# Substitutions in a minibinder against LptA

The target was the lipopolysaccharide export system protein LptA from Rhodobacterales.

Target sequence: MTRLGLLPFALSLLMTGPALAQTGFGRAQDVGQPVEVTADTLQVDQKTGLATFSGHVLIGQGEMRLSADKVTVIYAQGNAQKISKLSAQGNVTLASGQDAAEAQTADYDVASGNVVLKGDVLLTQSGNVLAGDTVTVNLASGTANASGRVRSVLQPGKK

Starting binder: SEEQEEMLREYEEAHRELLEELRRNGITDPEEIQEYLAILALAFAFQMIMGSRSFFDQVFDALIQ

Predicted complex (target, then binder):
């Protein structure tokens, strides 16, 4: 039983309200479209600083999608305005247009900029495929690393 | 990076503005407020990860070339 699928009020309208349209976050030019979030449940624990979205979690904006069995948002100690980490667990998929990734878990650390995909990782872009046990991307430095049974498959004619 | 720091600042501003909007619309239950804030935080983290085309490009440029 989820209440998130019935929250059309605040976030599905982030781009349409005059007050919300004035924020730098979700600027119409940069994102262009509303962010939609669905899950079976959302539990917030103020003592631990965790917000857990559970069951058929789907986040979408335009051509971008993230899905997982569970997604946890972790705030910085002592500052509820400051996200520290996002953790997606269970049947994780990420997609942006034709680009896609699958993993058992995905973890984002805001301070370091690291995104770590673990567990039967499969990435595809333009028909090229990369598989491995762990893939790390640093969003700040632009570096990436794959480890553990790393394999790639290239499209015919793309070498 | 400067771009990531600016996005974080924009998130902090959006967080404050959402609180004000909720209060203006008569939403005062602390648990309900925290649920809206959690959705905003999730949307922001999602945009940090997925809003840059460089995530997939970085992986394939570094690991397939």

The structures and binding effects described here may be plausible, but all were computed and none measured.

## Helix 2 and its flanking helices

The first variant combined F46->P with Q58->A and was predicted to diminish binding. In helix 2, the binder's F46 had rested against target I59, G60, M64, R65 and L66, of which proline reached only I59 and M64. Proline probably also strained the helix. In helix 3, A58 lost target V137, so either substitution could have contributed.

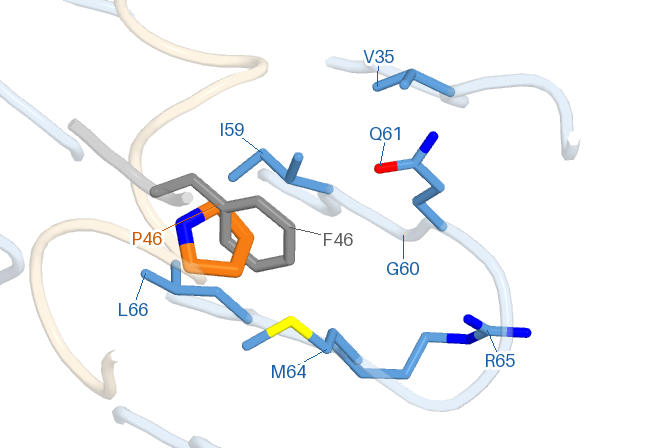
F46->P, with the old side chain in gray, the new one in orange and target residues including I59, M64 and L66 in blue. These views use one predicted model apiece and draw its polar contacts as dashes; a bond that most other predictions lack is treated as absent in the text.

E35->W with M50->D came out far behind the parent, still the starting design, and the prediction gave no reliable binding position. The binder's M50 had lain against target M64, L94, A95 and S96. Burying a charge in that largely nonpolar patch was a likely cost, though tryptophan's bulk beside target L42 could also have mattered.

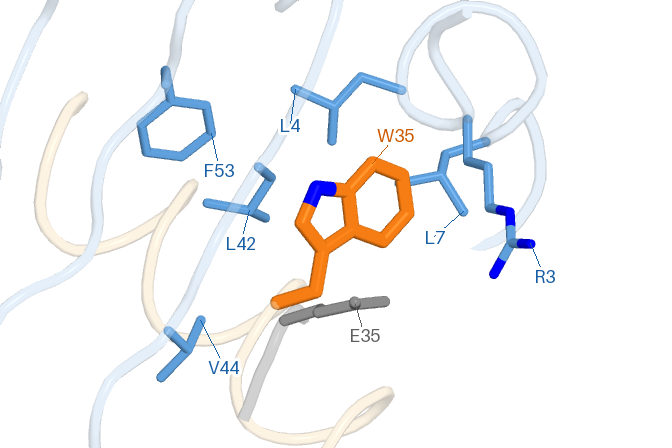
E35->W, laid onto the parent's pose, near target L42, V44 and F53.

A variant carrying L42->W, I49->D and V59->L was expected to be a much weaker binder. It too could not be placed with confidence. In the parent, binder L42 sat among target V37, F53, I59 and V73, while binder I49 met target Y108 and binder V59 met target L123 and V137. Crowding by the larger side chains and burial of aspartate were both plausible causes.

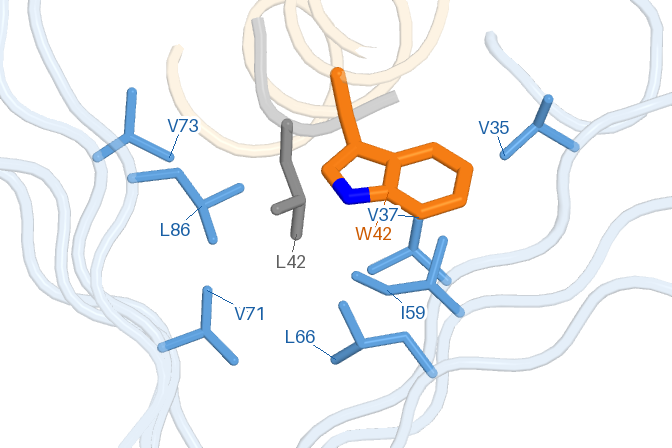
L42->W, superimposed on the parent's pose, among target V37, I59 and V73.

Together, A38->M, D57->A and Q58->L were predicted to be very damaging. Binder position 38 exchanged target L42 and F53 for V44, A51 and Y75, suggesting that methionine did not fit where alanine had. A57 removed a charge close to target D99, also negative, but gave up a hydrogen bond to target Q125. L58 kept the glutamine's partners.

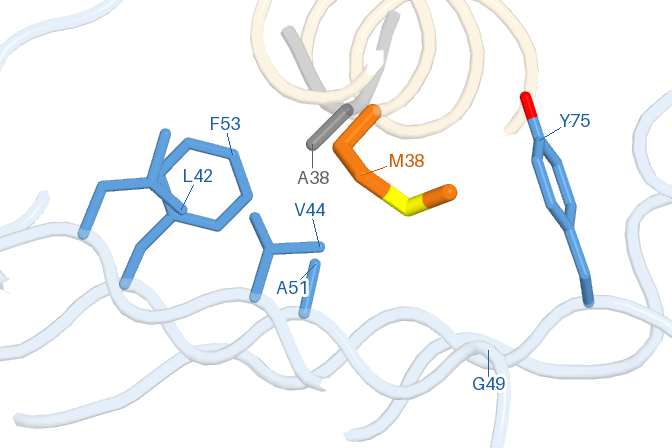
A38->M near target L42, V44, A51, F53 and Y75.

E10->R with F44->N was predicted to be tolerated, and the parent stayed. In helix 1, E10 had only grazed target G24 and F25, and arginine found no steady partner. In helix 2, N44 lost target F25 but kept I83, so an aromatic ring there appeared dispensable.

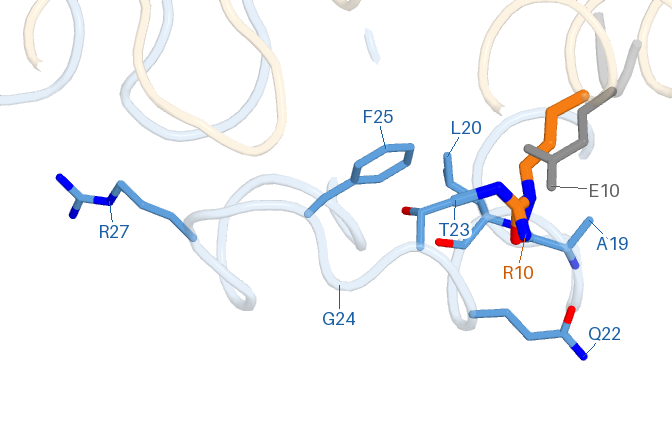
E10->R near target G24, F25 and R27.

Q4->V and E35->Y came out level with the parent in the prediction and were not kept. Binder V4 lost most of the glutamine's contact with target L139 and A140, while Y35 retained target L42 and added V44. Position 35 could evidently hold an aromatic ring, strengthening the earlier suspicion of M50->D.

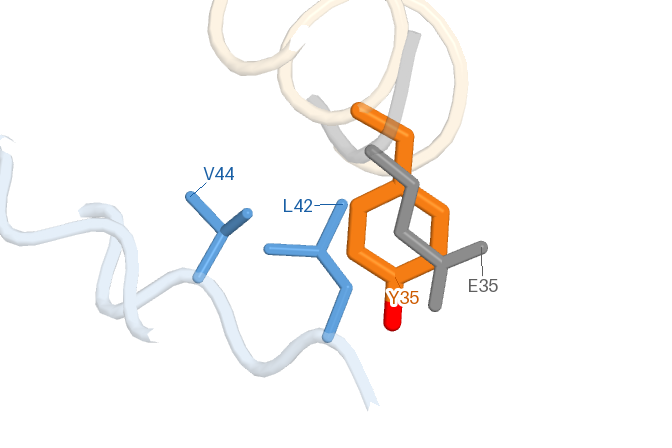
E35->Y beside target L42 and V44.

Pairing A14->S with L40->W left predicted binding about the same, and the parent unchanged. Both binder positions were peripheral, with A14 brushing target T23 and L40 brushing target F25. Serine made no lasting contact, and although tryptophan reached target M15, the variant lost some packing elsewhere.

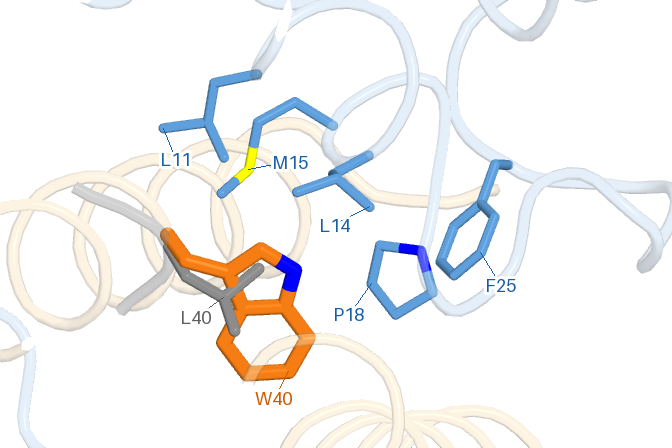
L40->W near target L14, M15 and F25.

The helix 2 substitutions I39->F, F44->I and Q47->F were predicted to diminish binding sharply, leaving no trustworthy model of the complex. Phenylalanine could not replace the hydrogen bond from binder Q47 to target Q61, and at position 39 it may have crowded target F53. Since position 44 had accepted asparagine, it seemed the least likely culprit.

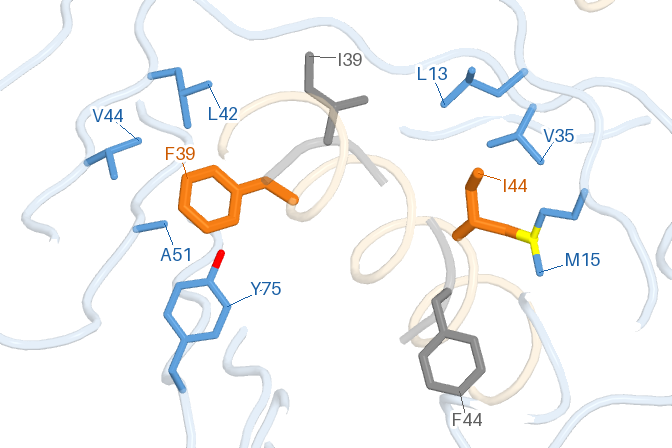
I39->F and F44->I with target residues including V35, L42, V44 and Y75.

## Helix 3 and the target's strands

Y36->H with Q58->K was predicted to boost binding, and this variant became the parent. Binder H36 left target F9 and only skimmed L14, while K58 traded target V137 and G142 for L139. Lysine can lay its aliphatic stem against a leucine while keeping its charge in water. Elsewhere, binder Q34 gained a hydrogen bond to target Y75, and binder I49 reached target L86. The contacts did not reveal which substitution helped.

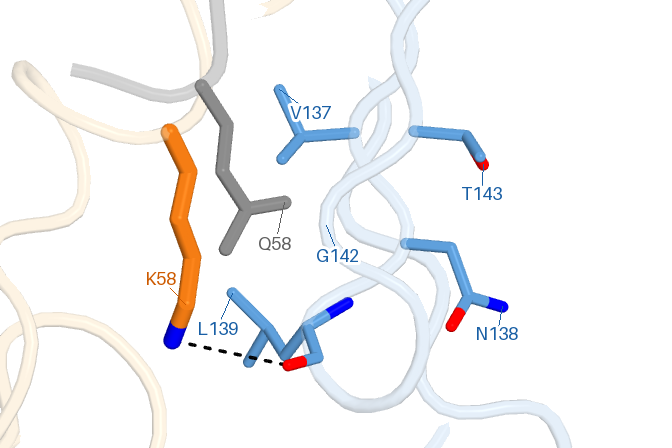
Q58->K near target V137, L139 and G142.

On this parent, L40->V, F56->T and D57->Q came out behind in the prediction. The binder's F56 had spanned target L94, A95, S96, D99, A100 and A101. Threonine lost the first three, and reaching target L123 probably did not make up for the missing ring. V40 also let go of target F25, and Q57 lacked the hydrogen bond to target Q125.

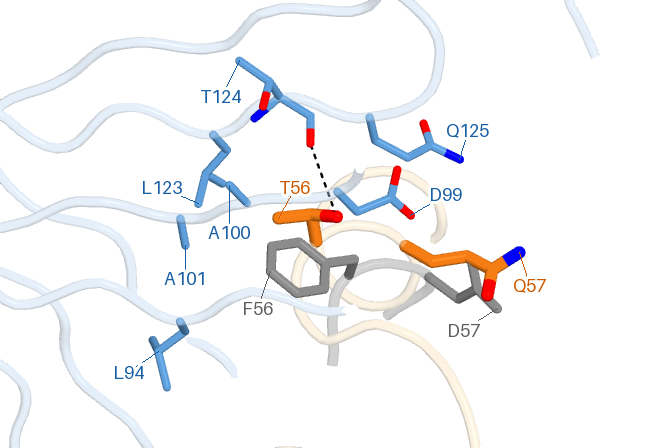
F56->T and D57->Q near target L94, D99, A101, L123 and Q125.

The variant with H15->D, L37->I and F60->L was expected to be a weaker binder. Binder F60 had covered target L123, T124, Q125, N128 and L130, whereas the smaller leucine held only Q125. Uncovering that patch was a likely cost, although D15 and I37 also loosened contacts with target Q81 and Y75, respectively.

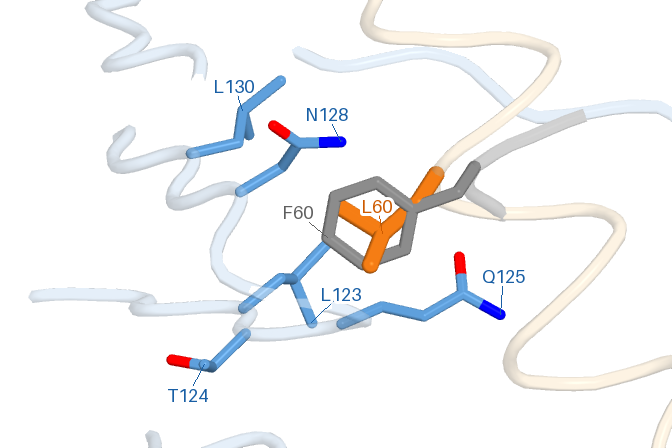
F60->L beside target L123, Q125, N128 and L130.

E10->R with F60->D was predicted to be damaging. Aspartate likewise kept only target Q125, again suggesting that target L123 and L130 needed nonpolar cover. E10->R had been tolerated before, but in this parent it broke a salt bridge to target R27, so it may have shared the blame.

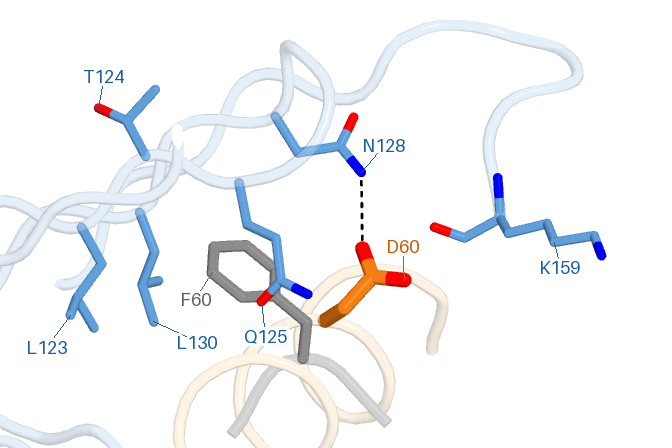
F60->D near target L123, Q125, L130 and K159.

## The helix 2 face and the binder's ends

Combining E17->V, E35->M and F46->D was predicted to diminish binding greatly. Binder V17 and M35 both gained contacts near the target's N-terminus, but D46 retained only target I59 from the phenylalanine's broad site. As with proline, losing the ring against target M64 and L66 was the likeliest problem, here compounded by a charge in nonpolar surroundings.

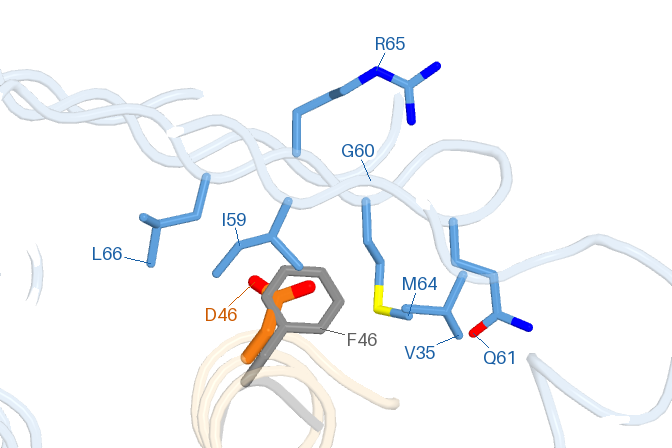
F46->D among target I59, Q61, M64 and L66.

E21->L, Q34->H and A38->T fell behind the parent in the prediction. Binder L21 had no steady contact, and H34 lost the hydrogen bond to target Y75. T38 made its own hydrogen bonds to that tyrosine and touched target A51, F53 and V73. The contacts did not clearly explain the loss, though a β-branched threonine is less comfortable in a helix than alanine.

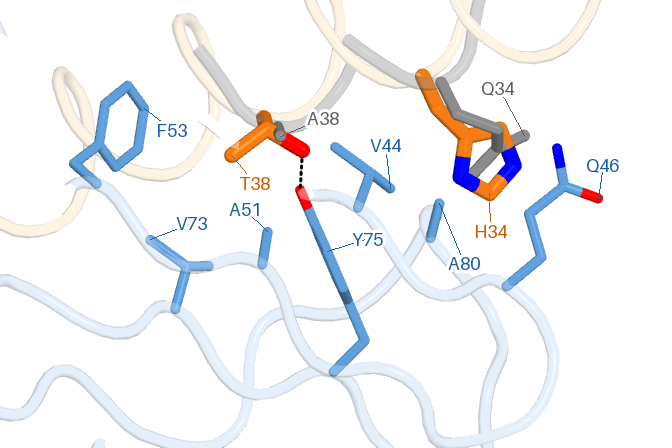
A38->T and Q34->H near target Q46, F53, V73 and Y75.

A45->L, S54->G and I64->F were together predicted to be advantageous and were carried forward. Binder A45 had touched only target L86, whereas leucine also reached V73, I83 and Y108, apparently filling spare hydrophobic space. Near the binder's C-terminus, position 64 moved from target L154 onto L123, Q125, N128, V129 and L130, taking over much of the patch binder F60 had covered. G54, in the loop before helix 3, hardly met the target.

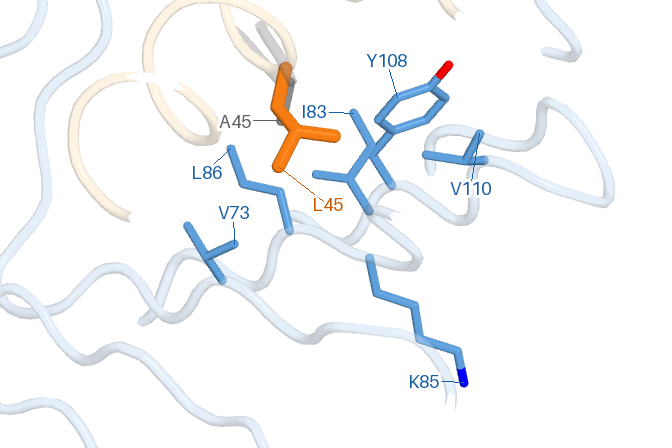
A45->L among target V73, I83, L86 and Y108.

Against the new parent, Q4->Y with F60->T was predicted to be neutral and was not adopted. Binder Y4 kept a hydrogen bond to target Y108, added one to the backbone of target V110, and lay against target G113, L139 and A140. T60 scarcely reached target Q125. With binder F64 now covering the patch, F60 probably mattered less, although gains from tyrosine could have masked a loss.

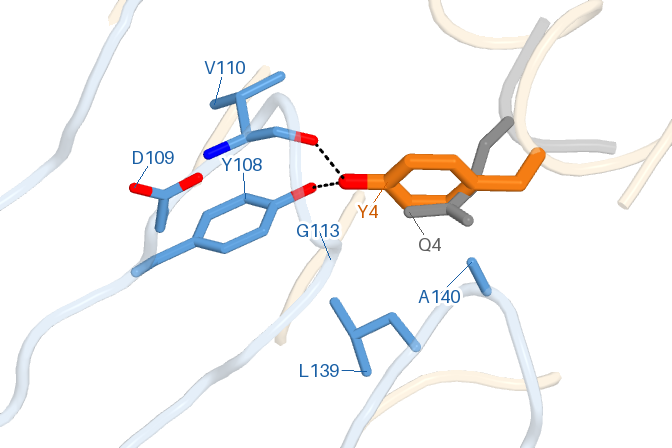
Q4->Y near target Y108, V110, L139 and A140.

I39->E with L45->A was expected to give a weaker binder. Alanine lost target V73 and I83, consistent with reopening the space leucine had filled. Binder E39 lost target L42 and put a charge beside target F53, so the cost could not be assigned to position 45 alone.

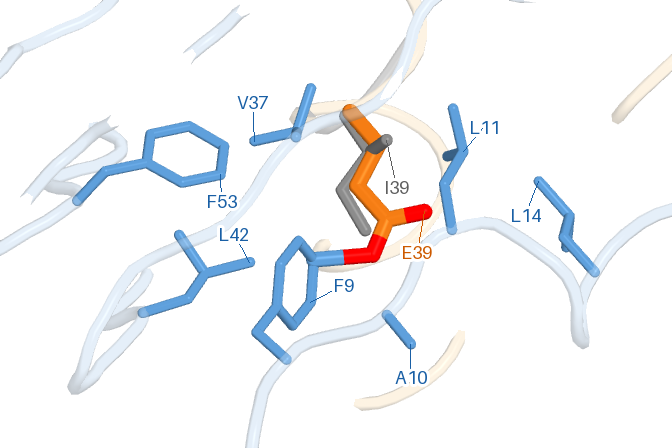
I39->E near target V37, L42 and F53.

## Helix 3 and the adjoining tail

F55->W and K58->N were predicted to diminish binding. Binder F55 had nestled among target L94, A101, V115, L117, L123 and V137. Tryptophan touched only target V137 and L139, as though too large for that pocket. The shorter N58 also lost target L139 and only brushed G142.

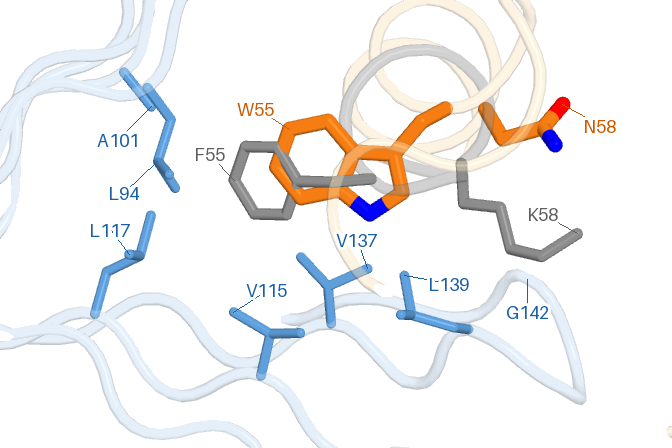
F55->W and K58->N near target V115, L117, V137, L139 and G142.

The reversions L45->A and F64->I came out behind in the prediction, and the parent was retained. Alanine again lost target V73 and I83, while isoleucine gave up target L123, Q125 and V129 and returned to L154. Because binder G54 remained, this supported the value of L45 and F64 as a pair, without separating them.

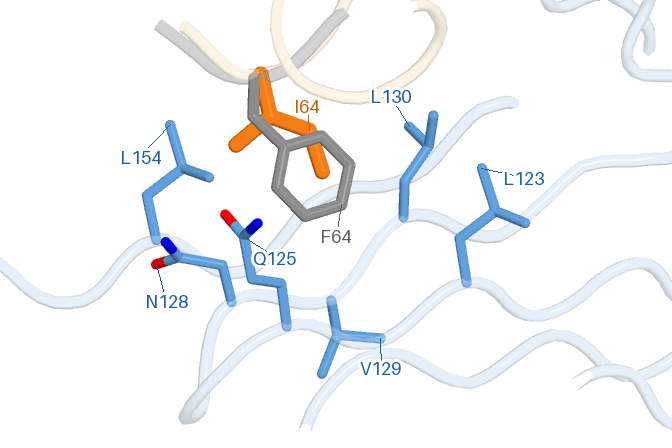
F64->I near target L123, Q125, L130 and L154.

## What LptA wants from a binder

The best design carried Y36->H, A45->L, S54->G, Q58->K and I64->F. It came out far ahead of the start in the prediction, with a confidently modelled interface.

Its sequence: SEEQEEMLREYEEAHRELLEELRRNGITDPEEIQEHLAILALAFLFQMIMGSRGFFDKVFDALFQ

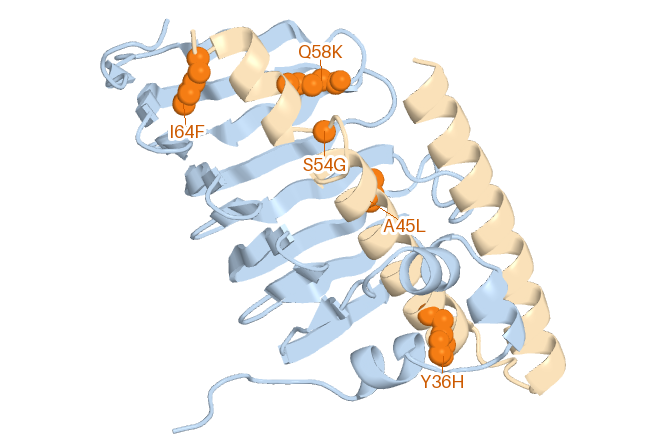
The whole complex, with the target in pale blue, the binder in pale orange and side chains that differ from the start as orange spheres.

The predictions favored a closely fitted hydrophobic face on helices 2 and 3, laid against the target's strands. Because substitutions came in groups, preferences at single positions remain inferences. On binder helix 2, these were a small alanine at 38, aliphatic side chains at 39, 42 and 49, and methionine at 50. Leucine at 45 suited the space by target V73 and I83, and phenylalanine at 46 suited target I59, M64 and L66.

Along helix 3 and the tail, the predictions favored phenylalanines at 55 and 56 and a ring over target L123 and L130, supplied first by binder F60 and later by F64. Lysine at 58, beside target L139, accompanied a predicted gain. Binder positions 4, 14, 35, 40 and 44 each accepted at least one replacement.

The predictions disfavored acidic residues in the hydrophobic face at 39, 46, 49 and 50, proline within helix 2, and tryptophan in the already filled sites at 42 and 55. Extra contacts at the rim did not rescue variants that lost this central packing.